Antibody substitutions at the helical face of a tetratricopeptide repeat protein

The starting design is an antibody Fv set against the helices of a tetratricopeptide repeat protein from the TACK group. All structures and effects on binding here are a model's estimates, and none has been measured.

Target: MSLPEIVSLINRGEYGTAINIMEKIVKDKSKPVKERLDYCVWIAECYKKMNDLKSGGDWYLEAVKIVLSQDIDLRLKAKQALPYCEKALENYREGGDALDVMEAVKLKQRLQELSK

Starting design: VH: DVQLQESGPSLVKPSQTLSLTCSVTGDSVTSQFWSWIRKFPGNRLEYMGYVDQKGNTEYNPSLKSRISITRDTSKNQYYLDLNSVTTEDTATYYCANNDLDYWGQGTLVTVSA VL: DIVLTQSPATLSVTPGNSVSLSCRASQSFFNVVHWYQQKSHESPRLLIKANSDRISGIPSRFSGSGSGTDFTLSINSVETEDFGMYFCQQFSFDPPTFGGGTKLEIK

In silico complex, binder last:
């Protein structure tokens, strides 16, 4: 359940087990937003190690959704979301389909407009 | 409990292949991920890559065209081959498990004409 | 590649005093770092795992802290056996990378 335990699972290649643990943390809305975002990223990176870049992209988009769900200024959260959206696009270009890429490009463009 | 020991030549000529062996005792070479790391003059450490429990490998992209990590389960050993070496490959080479809590003692390999 | 910048490069200390060693990551995403000690003619020794988890057998005067991009190894009341090199290492993103090290030496 702790960070060192998750690290050991990843280093042993037990990515599915690590993902299951981290997903529970992401879904726990009592956790700080930063912590939930950090674990979204790490879930995505685990999927990359499993050569599942589509799922990796999906989890970077989950981070975007969490950022945008915050009750803060729209410009600020669009700025916060952009790096996650860019990582989703990277993943989709490597292992997603054309629709995934097109939707991520559109989302990136929209976030860029809002962040100005 | 787990012990690792590097072996191989201490001197390699430019353009040749650097080949090292890591002997593992106290654990099976198939029980976890096993890594190669090197330390350059000037104390810079570089993670080179690993072989997993099934024999699959992942390599540092900077080395991808030149590196090969293999193993021999019957000898409980795993190996590093680094092709087309230059003097910039002079370093102390370490084998380790991928958690990096068990390290060999290291072997200095000098690349020199 | 993620660059880890360790500072200072050299830290001179009188035994009994406390020190802090810094490790800064080049990217703002989630970073998880390990801390290693390497004494002359020895292999690296893992001290701290996953930012703050001290390895069994490591003295309690060693502690790790930090998150995000800024990480610290603290040594309370430095002992003569503590002198040597200290490295941080991230593995959150491939390839794993190491910091350039801090040399802890006697003042």
């Amino acid at each position: 359940m702790s960070l060192p335990e998750i690290v050991s699972l990843i280093n042993r290649g037990e990515y599915g087990t690590a993902i299951n643990i981290m997903e529970k943390i992401v879904k726990d809305k009592s956790k700080p937003v930063k912590e939930r975002l950090d674990y979204c990223v790490w879930i995505a990176e685990c999927y990359k190690k499993m050569n599942d870049l589509k799922s990796g992209g999906d989890w970077y988009l989950e981070a975007v959704k969490i950022v945008l769900s915050q009750d803060i200024d729209l410009r600020l959260k669009a700025k916060q979301a952009l790096p996650y959206c860019e990582k989703a696009l990277e993943n989709y270009r490597e292992g997603g389909d054309a629709l995934d890429v097109m939707e991520a490009v559109k989302l990136k463009q929209r976030l860029q407009e809002l962040s100005k | 409990d787990v012990q690792l020991q590097e072996s191989g030549p201490s001197l390699v000529k430019p353009s040749q292949t650097l080949s090292l062996t890591c002997s593992v005792t106290g654990d099976s070479v198939t029980s976890q991920f096993w890594s190669w790391i090197r330390k350059f003059p000037g104390n810079r450490l570089e993670y080179m890559g690993y072989v997993d429990q099934k024999g699959n490998t992942e390599y540092n992209p900077s080395l991808k065209s030149r590196i090969s990590i293999t193993r021999d389960t019957s000898k409980n050993q795993y190996y590093l081959d680094l092709n087309s070496v230059t003097t910039e490959d002079t370093a102390t080479y370490y084998c380790a498990n991928n958690d990096l809590d068990y390290w060999g003692q290291g072997t200095l390999v000098t690349v020199s004409a | 590649d993620i660059v880890l910048t360790q500072s200072p490069a050299t830290l001179s200390v009188t035994p009994g005093n406390s020190v802090s060693l810094s490790c800064r990551a080049s990217q703002s995403f989630f970073n998880v770092v390990h801390w290693y000690q390497q004494k002359s003619h020895e292999s690296p020794r893992l001290l701290i795992k996953a930012n703050s988890d001290r390895i069994s057998g490591i003295p309690s005067r060693f502690s790790g802290s930090g998150s995000g991009t800024d990480f610290t190894l603290s040594i309370n009341s430095v002992e003569t056996e503590d002198f040597g090199m200290y490295f941080c290492q991230q593995f959150s993103f491939d390839p794993p990378t190491f910091g350039g090290g801090t040399k802890l030496e006697i003042k």

Numbering runs sequentially along each chain. Binder residues are marked VH or VL, and unmarked contact partners belong to the target.

VH Phe33, Gln53 and Asp99 meet the target at Asn11, Arg12 and Gly13. VL Phe30, Val32 and Phe91 gather around Trp42, the VL CDR2 region covers Pro4, and VL Asp94 forms a salt bridge with Lys49. Each mutant is built on the running best and compared with it.

1. True or false: VH Asp99→Tyr + VL Asp53→Lys is predicted to favor binding. False; it is predicted to disfavor it strongly. VH Asp99, in CDR3, hydrogen-bonds to Asn11, and VL Asp53, in CDR2, rests against Pro4. With both acids replaced, the model cannot place the antibody reliably, and either substitution could be responsible. The starting design stays.

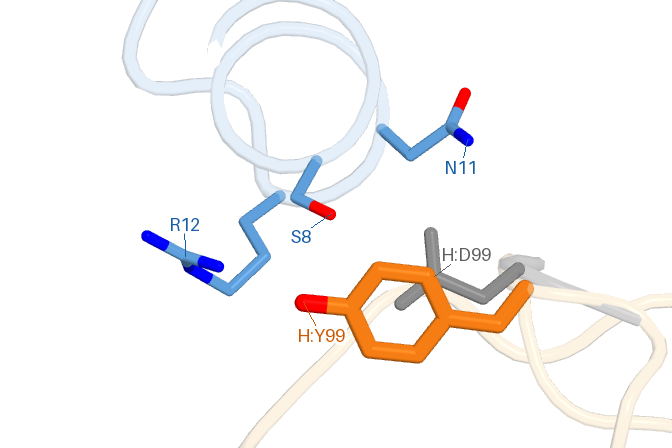
VH Asp99→Tyr is laid onto the earlier pose near target Ser8, Asn11 and Arg12, with the old side chain gray, the new one orange and the target blue. Throughout, dashed lines are the polar contacts of just the one model drawn; the description keeps to bonds found in a majority of the models.

2. Would ordering VH Asp99→Glu + VL Phe30→Leu give a better predicted binder? Yes, and it becomes the running best. The longer VH Glu99 trades the Asn11 hydrogen bond for one to Ser8 and a salt bridge with Arg12. VL Leu30, in CDR1, keeps the ring's contacts with Asp38 and Trp42 and adds Tyr39. VH Glu58 also pairs with Lys49, and VH Asn98 bonds to the Asn11 backbone. Better reach and fit may both contribute.

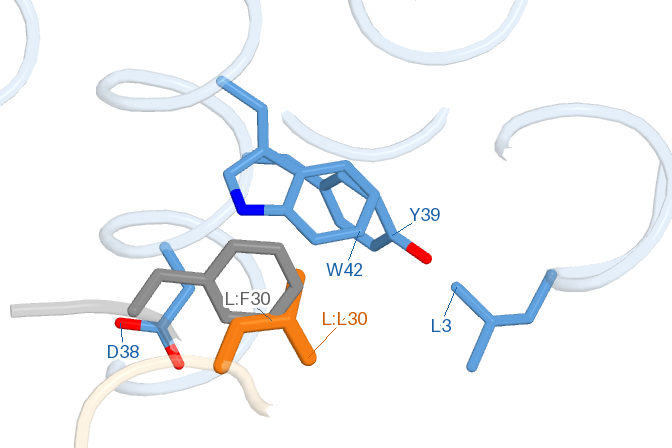
VL Phe30→Leu is shown with target Leu3, Asp38, Tyr39 and Trp42.

3. Is VL Phe91→Trp expected to bind less well than the running best? Yes, far less well. VL Phe91, in CDR3, lies among Val7, Ile10, Asn11 and Trp42, and the mutant has no dependable pose. The larger indole probably overfills this space, and it is dropped.

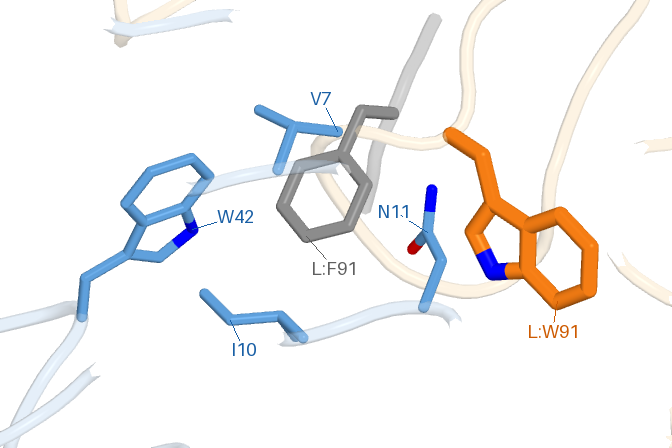
VL Phe91→Trp is shown with target Val7, Ile10, Asn11 and Trp42.

4. How does VH Phe33→Val rate for predicted affinity? Positive, most likely, and it is carried forward. The phenylalanine in CDR1 covers Arg12 and Gly13, while valine keeps only Arg12. Contact alone does not explain the gain, but a compact nonpolar group may sit more comfortably against the arginine's aliphatic stem.

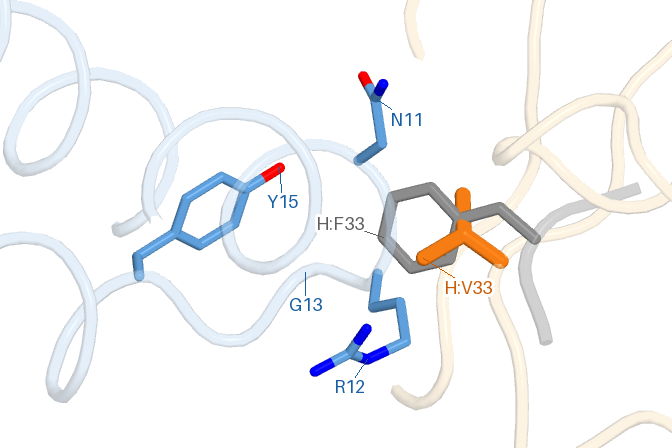
VH Phe33→Val is shown with target Asn11, Arg12, Gly13 and Tyr15.

5. True or false: VH Asn56→Arg + VL Ser92→Pro would favor binding in the model. False; predicted binding is about the same. Neither original residue has a steady contact. VH Arg56, in CDR2, grazes Tyr15 and Lys49 through Asn51, VL Pro92 settles against Trp42, and the VL Ser28 backbone bonds to Lys34. VL Phe91 loses Ile10 and Trp42, however, which may cancel the gains. The running best stands.

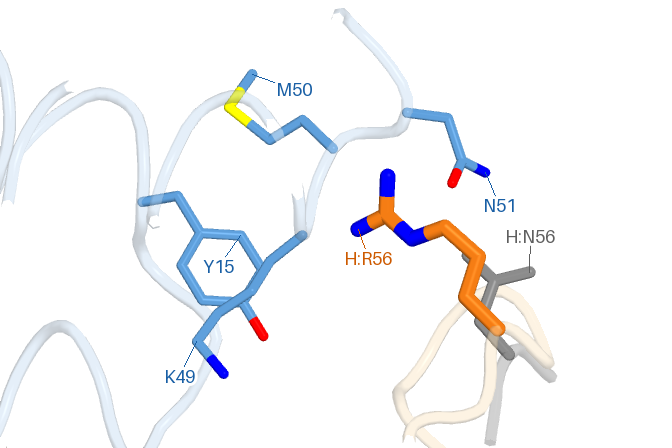
VH Asn56→Arg is shown with target Tyr15, Lys49, Met50 and Asn51.

6. Would ordering VH Gln53→Asn + VL Pro96→Tyr improve on the running best? No, it is a worse predicted binder and is set aside. VH Gln53 hydrogen-bonds to the Arg12 backbone, which the shorter asparagine seems unable to reach. VL Tyr96 gains a bond to Asn11 where proline had no steady contact, but VL Phe91 loses Ile10 and Trp42. The new bond apparently does not cover the losses.

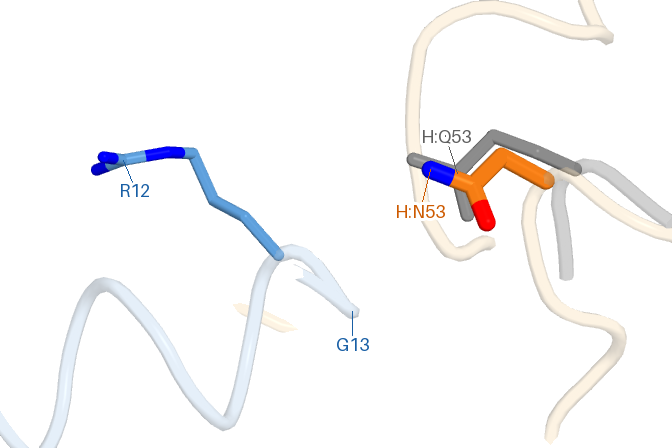
VH Gln53→Asn is shown with target Arg12 and Gly13.

7. Does VL Leu30→Ala bind less well in the model? Yes, far less well, so leucine stays. It lies against Asp38, Tyr39 and Trp42, and with alanine no credible pose emerges. A lone methyl group probably leaves too much of this largely aromatic patch uncovered.

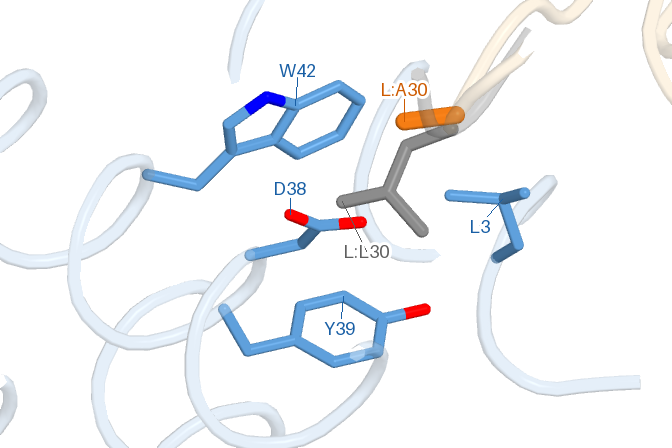
VL Leu30→Ala is laid onto the earlier pose near target Leu3, Asp38, Tyr39 and Trp42.

8. Is VL Leu30→Asp + VL Asn31→Tyr positive, negative or null for computed affinity? Strongly negative, most likely, and it is discarded. The model again cannot settle on a pose. Aspartate would replace nonpolar packing with a negative charge beside target Asp38, a plausible cause. VL Asn31 only brushes Leu3, but a bulky tyrosine there could also interfere.

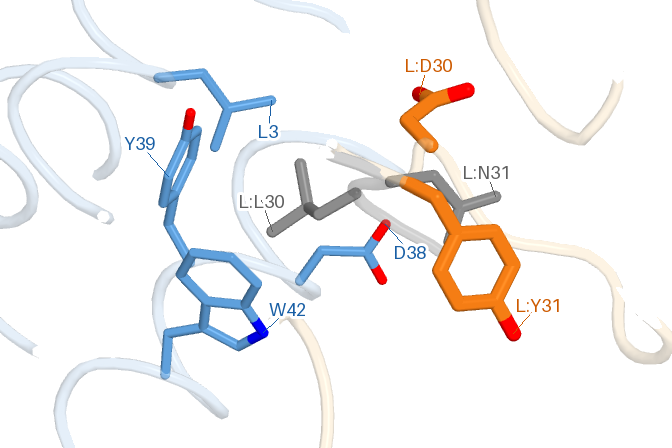
VL Leu30→Asp + VL Asn31→Tyr is laid onto the earlier pose near target Leu3, Asp38, Tyr39 and Trp42.

9. True or false: VH Tyr50→Asp + VL Phe93→His is expected to favor binding. False; predicted binding is far worse, and neither is kept. VH Tyr50 only skims Tyr15 and Lys49, whereas VL Phe93 rests on Ile10, Trp42, Glu45 and Cys46, with a backbone bond to Lys49. The mutant has no reliable pose. Polar histidine may suit that mostly nonpolar patch poorly, though the aspartate cannot be excluded.

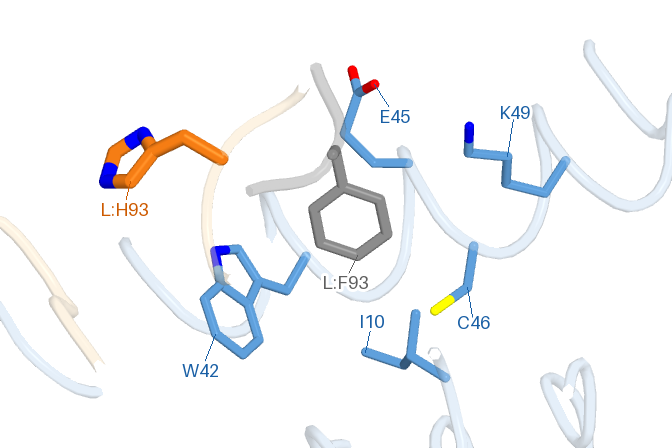
VL Phe93→His is laid onto the earlier pose near target Ile10, Trp42, Glu45, Cys46 and Lys49.

10. Would ordering VH Asn56→Arg + VL Phe91→Asn + VL Ser92→Pro give a better predicted binder? Yes, and all three enter the running best. VL Asn91 gives up the ring's packing on Ile10 and Trp42, keeps Val7 and hydrogen-bonds to Asn11. VL Pro92 covers Trp42, VH Arg56 makes the same glancing contacts as in mutant 5, and VL Ser28 and Asp94 engage Lys34 and Lys49. Since mutant 5 was neutral, asparagine makes the difference in this setting, probably by supplying a polar partner for Asn11.

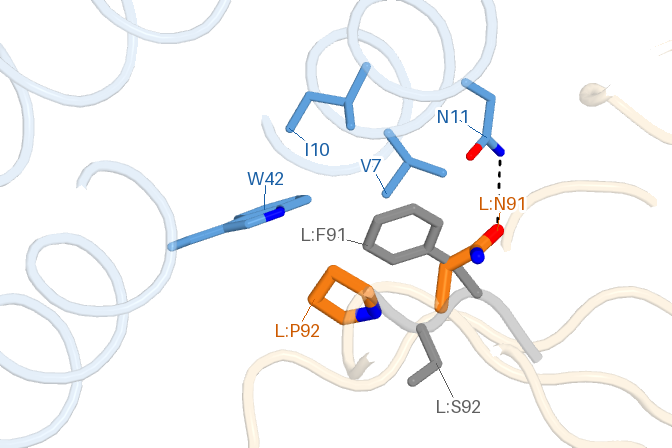
VL Phe91→Asn + VL Ser92→Pro is shown with target Val7, Ile10, Asn11 and Trp42.

11. Is VH Val33→Ser predicted to bind less well? Yes, by a large margin, so valine stays. Valine presses against Arg12, while serine hardly reaches it or Asn11, and VH Gln53 loses its bond to the Arg12 backbone. Together with mutant 4, this suggests that the site wants modest nonpolar bulk.

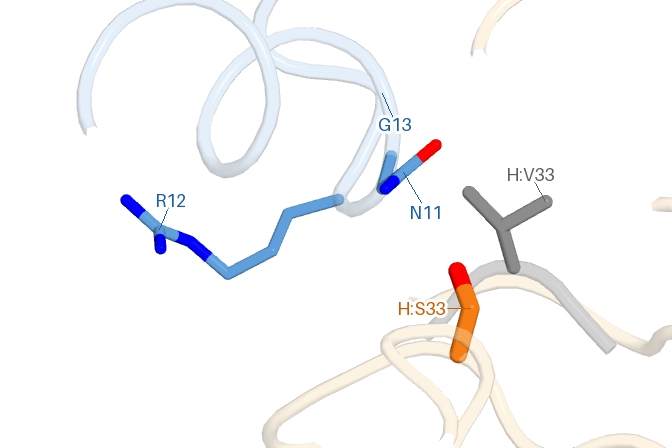
VH Val33→Ser is shown with target Asn11, Arg12 and Gly13.

12. How does VL Ala50→Leu + VL Asn91→Ser rate for predicted affinity? Negative, most likely, and it is not adopted. VL Leu50, in CDR2, adds Val7 to alanine's contact with Pro4. VL Ser91 keeps the Asn11 bond but loses Val7, and VH Glu99 loses its bond to Ser8. Serine may be too small, or leucine may nudge the target helix away.

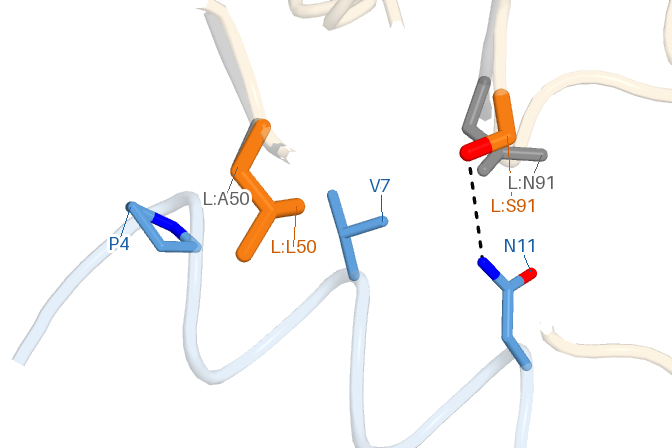
VL Ala50→Leu + VL Asn91→Ser is shown with target Pro4, Val7 and Asn11.

13. True or false: VH Arg56→His + VH Glu99→Pro + VL Phe29→Thr would favor modelled binding. False; it would strongly disfavor it, and the running best stands. VH Pro99 touches Asn11 but has no carboxylate for Ser8 and loses Arg12. VL Thr29 gives up the ring's contacts with Asp38 and Val41, and VH His56 makes no steady contact. With losses at all three sites, no single cause emerges.

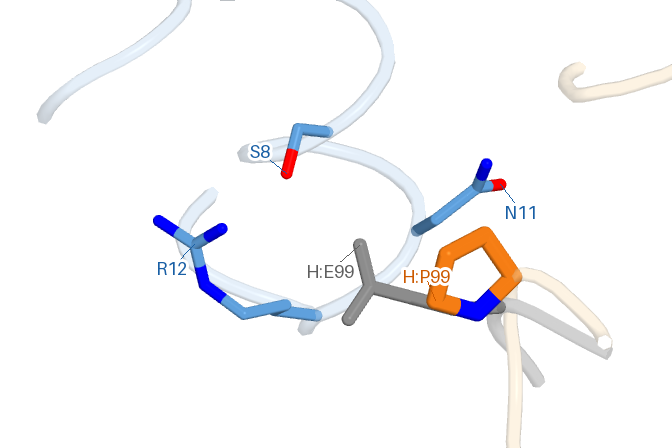
VH Glu99→Pro is shown with target Ser8, Asn11 and Arg12.

14. Would ordering VH Val33→Trp + VL Val32→Thr give a better predicted binder? No, a much worse one, so both valines stay. VH Trp33 spreads from Arg12 onto Asn11 and Gly13 and bonds to the Arg12 backbone, while VH Gln53 loses its own bond there. VL Thr32 keeps Leu3 and Val7 and adds Trp42. The added contacts do not help, perhaps because the indole crowds its neighbors or the hydroxyl sits in nonpolar surroundings.

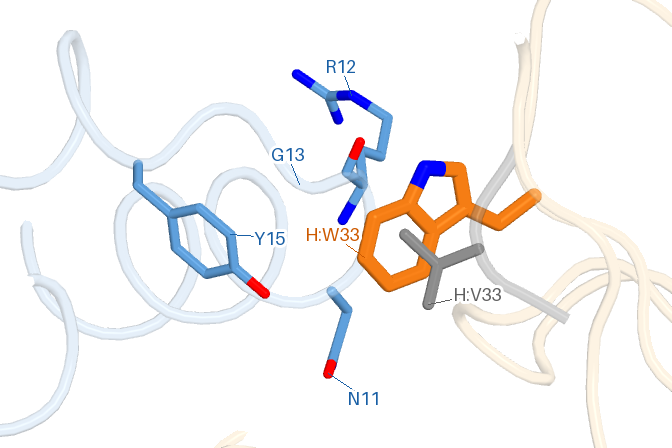
VH Val33→Trp is shown with target Asn11, Arg12, Gly13 and Tyr15.

15. Is VL Leu30→Tyr + VL Asn91→Ile expected to bind less well? Yes, far less well, and it is dropped. VL Tyr30 keeps Asp38 and Trp42, adding a backbone bond to the latter, but loses Tyr39. VL Ile91 cannot make asparagine's hydrogen bond to Asn11 and only grazes Val7. This fits the preferences suggested by mutants 2 and 10, without separating them.

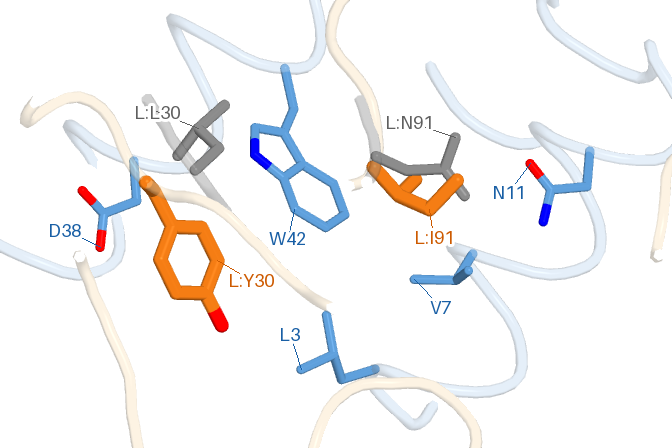
VL Leu30→Tyr + VL Asn91→Ile is shown with the old binder laid onto the new pose, near target Leu3, Val7, Asn11, Asp38 and Trp42.

16. Is VL Pro92→Ser positive, negative or null for computed affinity? Strongly negative, most likely, so proline stays. Serine still touches Trp42, but the VH Glu58 salt bridge to Lys49, the VL Ser28 bond to Lys34 and the VL Phe29 contact with Asp38 all disappear. Proline may hold CDR3 in a shape that seats the wider interface. Its value seems to depend on context, since the design with VL Phe91 did about as well with serine.

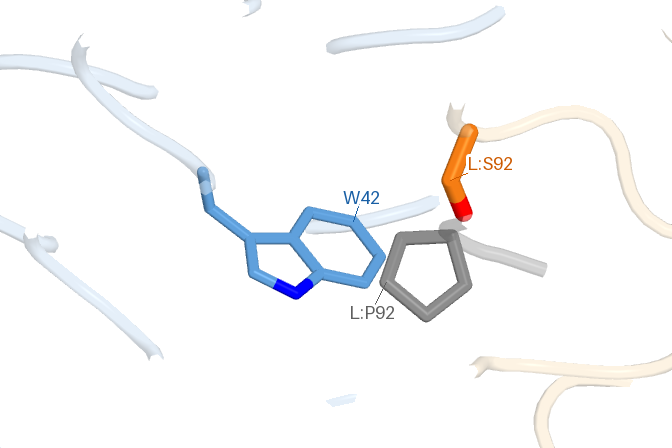
VL Pro92→Ser is shown with target Trp42.

17. True or false: VH Tyr50→Ser + VH Arg56→Thr + VL Asp53→Asn is predicted to favor binding. False; it is predicted to disfavor it, and none is kept. The shorter VH side chains give up light contacts around Tyr15 and Lys49. VL Asn53 sits closer to Pro4, but VL CDR1 loses contacts with Lys34, Asp38 and Tyr39. Peripheral residues may help steady the pose.

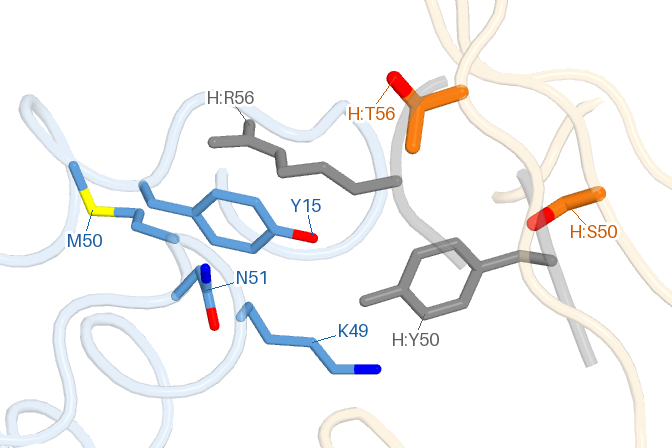
VH Tyr50→Ser + VH Arg56→Thr is shown with target Tyr15, Lys49, Met50 and Asn51.

18. Would ordering VH Asn98→Ser + VL Leu30→Ile give a better predicted binder? No, a much worse one, and it is set aside. VH Ser98 preserves the bond to the Asn11 backbone, but neighboring VH Glu99 no longer rests on Asn11 or Arg12. VL Ile30 keeps Asp38 and Trp42 while exchanging Tyr39 for Val41. Isoleucine's earlier branching may fit poorly, though either substitution could cause the drop.

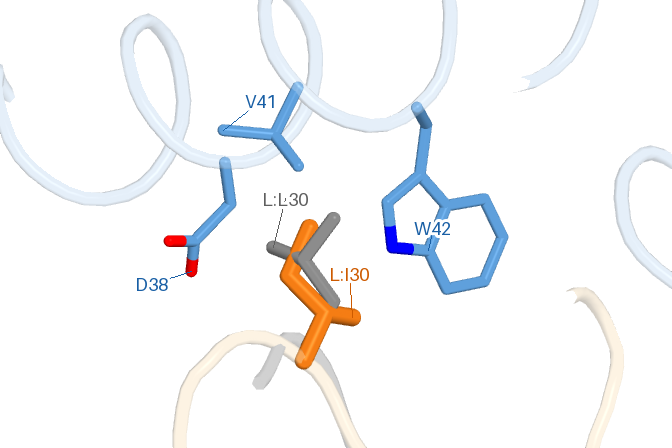
VL Leu30→Ile is shown with the old binder laid onto the new pose, near target Asp38, Val41 and Trp42.

The best design overall is mutant 10, which carries VH Phe33→Val + Asn56→Arg + Asp99→Glu and VL Phe30→Leu + Phe91→Asn + Ser92→Pro. It is predicted to bind far better than the starting design, with a confidently modelled interface.

Final design: VH: DVQLQESGPSLVKPSQTLSLTCSVTGDSVTSQVWSWIRKFPGNRLEYMGYVDQKGRTEYNPSLKSRISITRDTSKNQYYLDLNSVTTEDTATYYCANNELDYWGQGTLVTVSA VL: DIVLTQSPATLSVTPGNSVSLSCRASQSFLNVVHWYQQKSHESPRLLIKANSDRISGIPSRFSGSGSGTDFTLSINSVETEDFGMYFCQQNPFDPPTFGGGTKLEIK

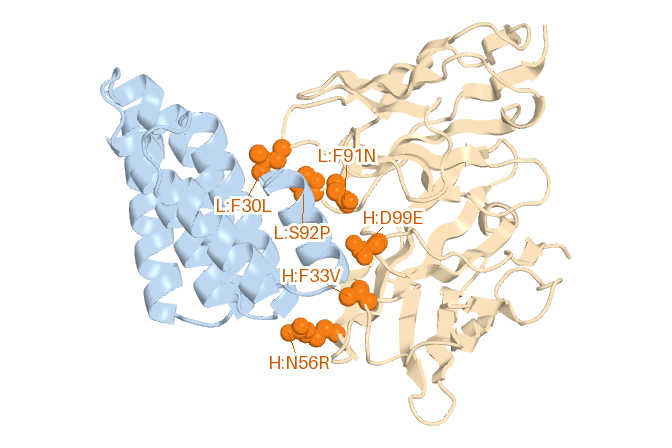
The final complex is shown with the target pale blue, the binder pale orange and the side chains that differ from the start as orange spheres.

Around target Ser8, Asn11 and Arg12, the predictions favor polar partners of the right length: VH Glu99 for Ser8, VL Asn91 and VH Asn98 for Asn11, and VH Gln53 for the Arg12 backbone. A compact nonpolar side chain, VH Val33, lies against Arg12. Around target Trp42 they favor leucine at VL 30, which also reaches Tyr39, and proline at VL 92 alongside VL Asn91. VL Phe29 and Val32 extend the nonpolar cover, and the acids VH Glu58 and VL Asp94 meet target Lys49.

The clearest things to avoid are alanine at VL 30, serine at VH 33, tryptophan at VL 91 and, once VL Asn91 is present, serine at VL 92. Combined substitutions also caution against an acid beside target Asp38 and an indole at VH 33. On this surface, the predictions favor side chains matched in size and polarity to their site over those that simply touch more of the target.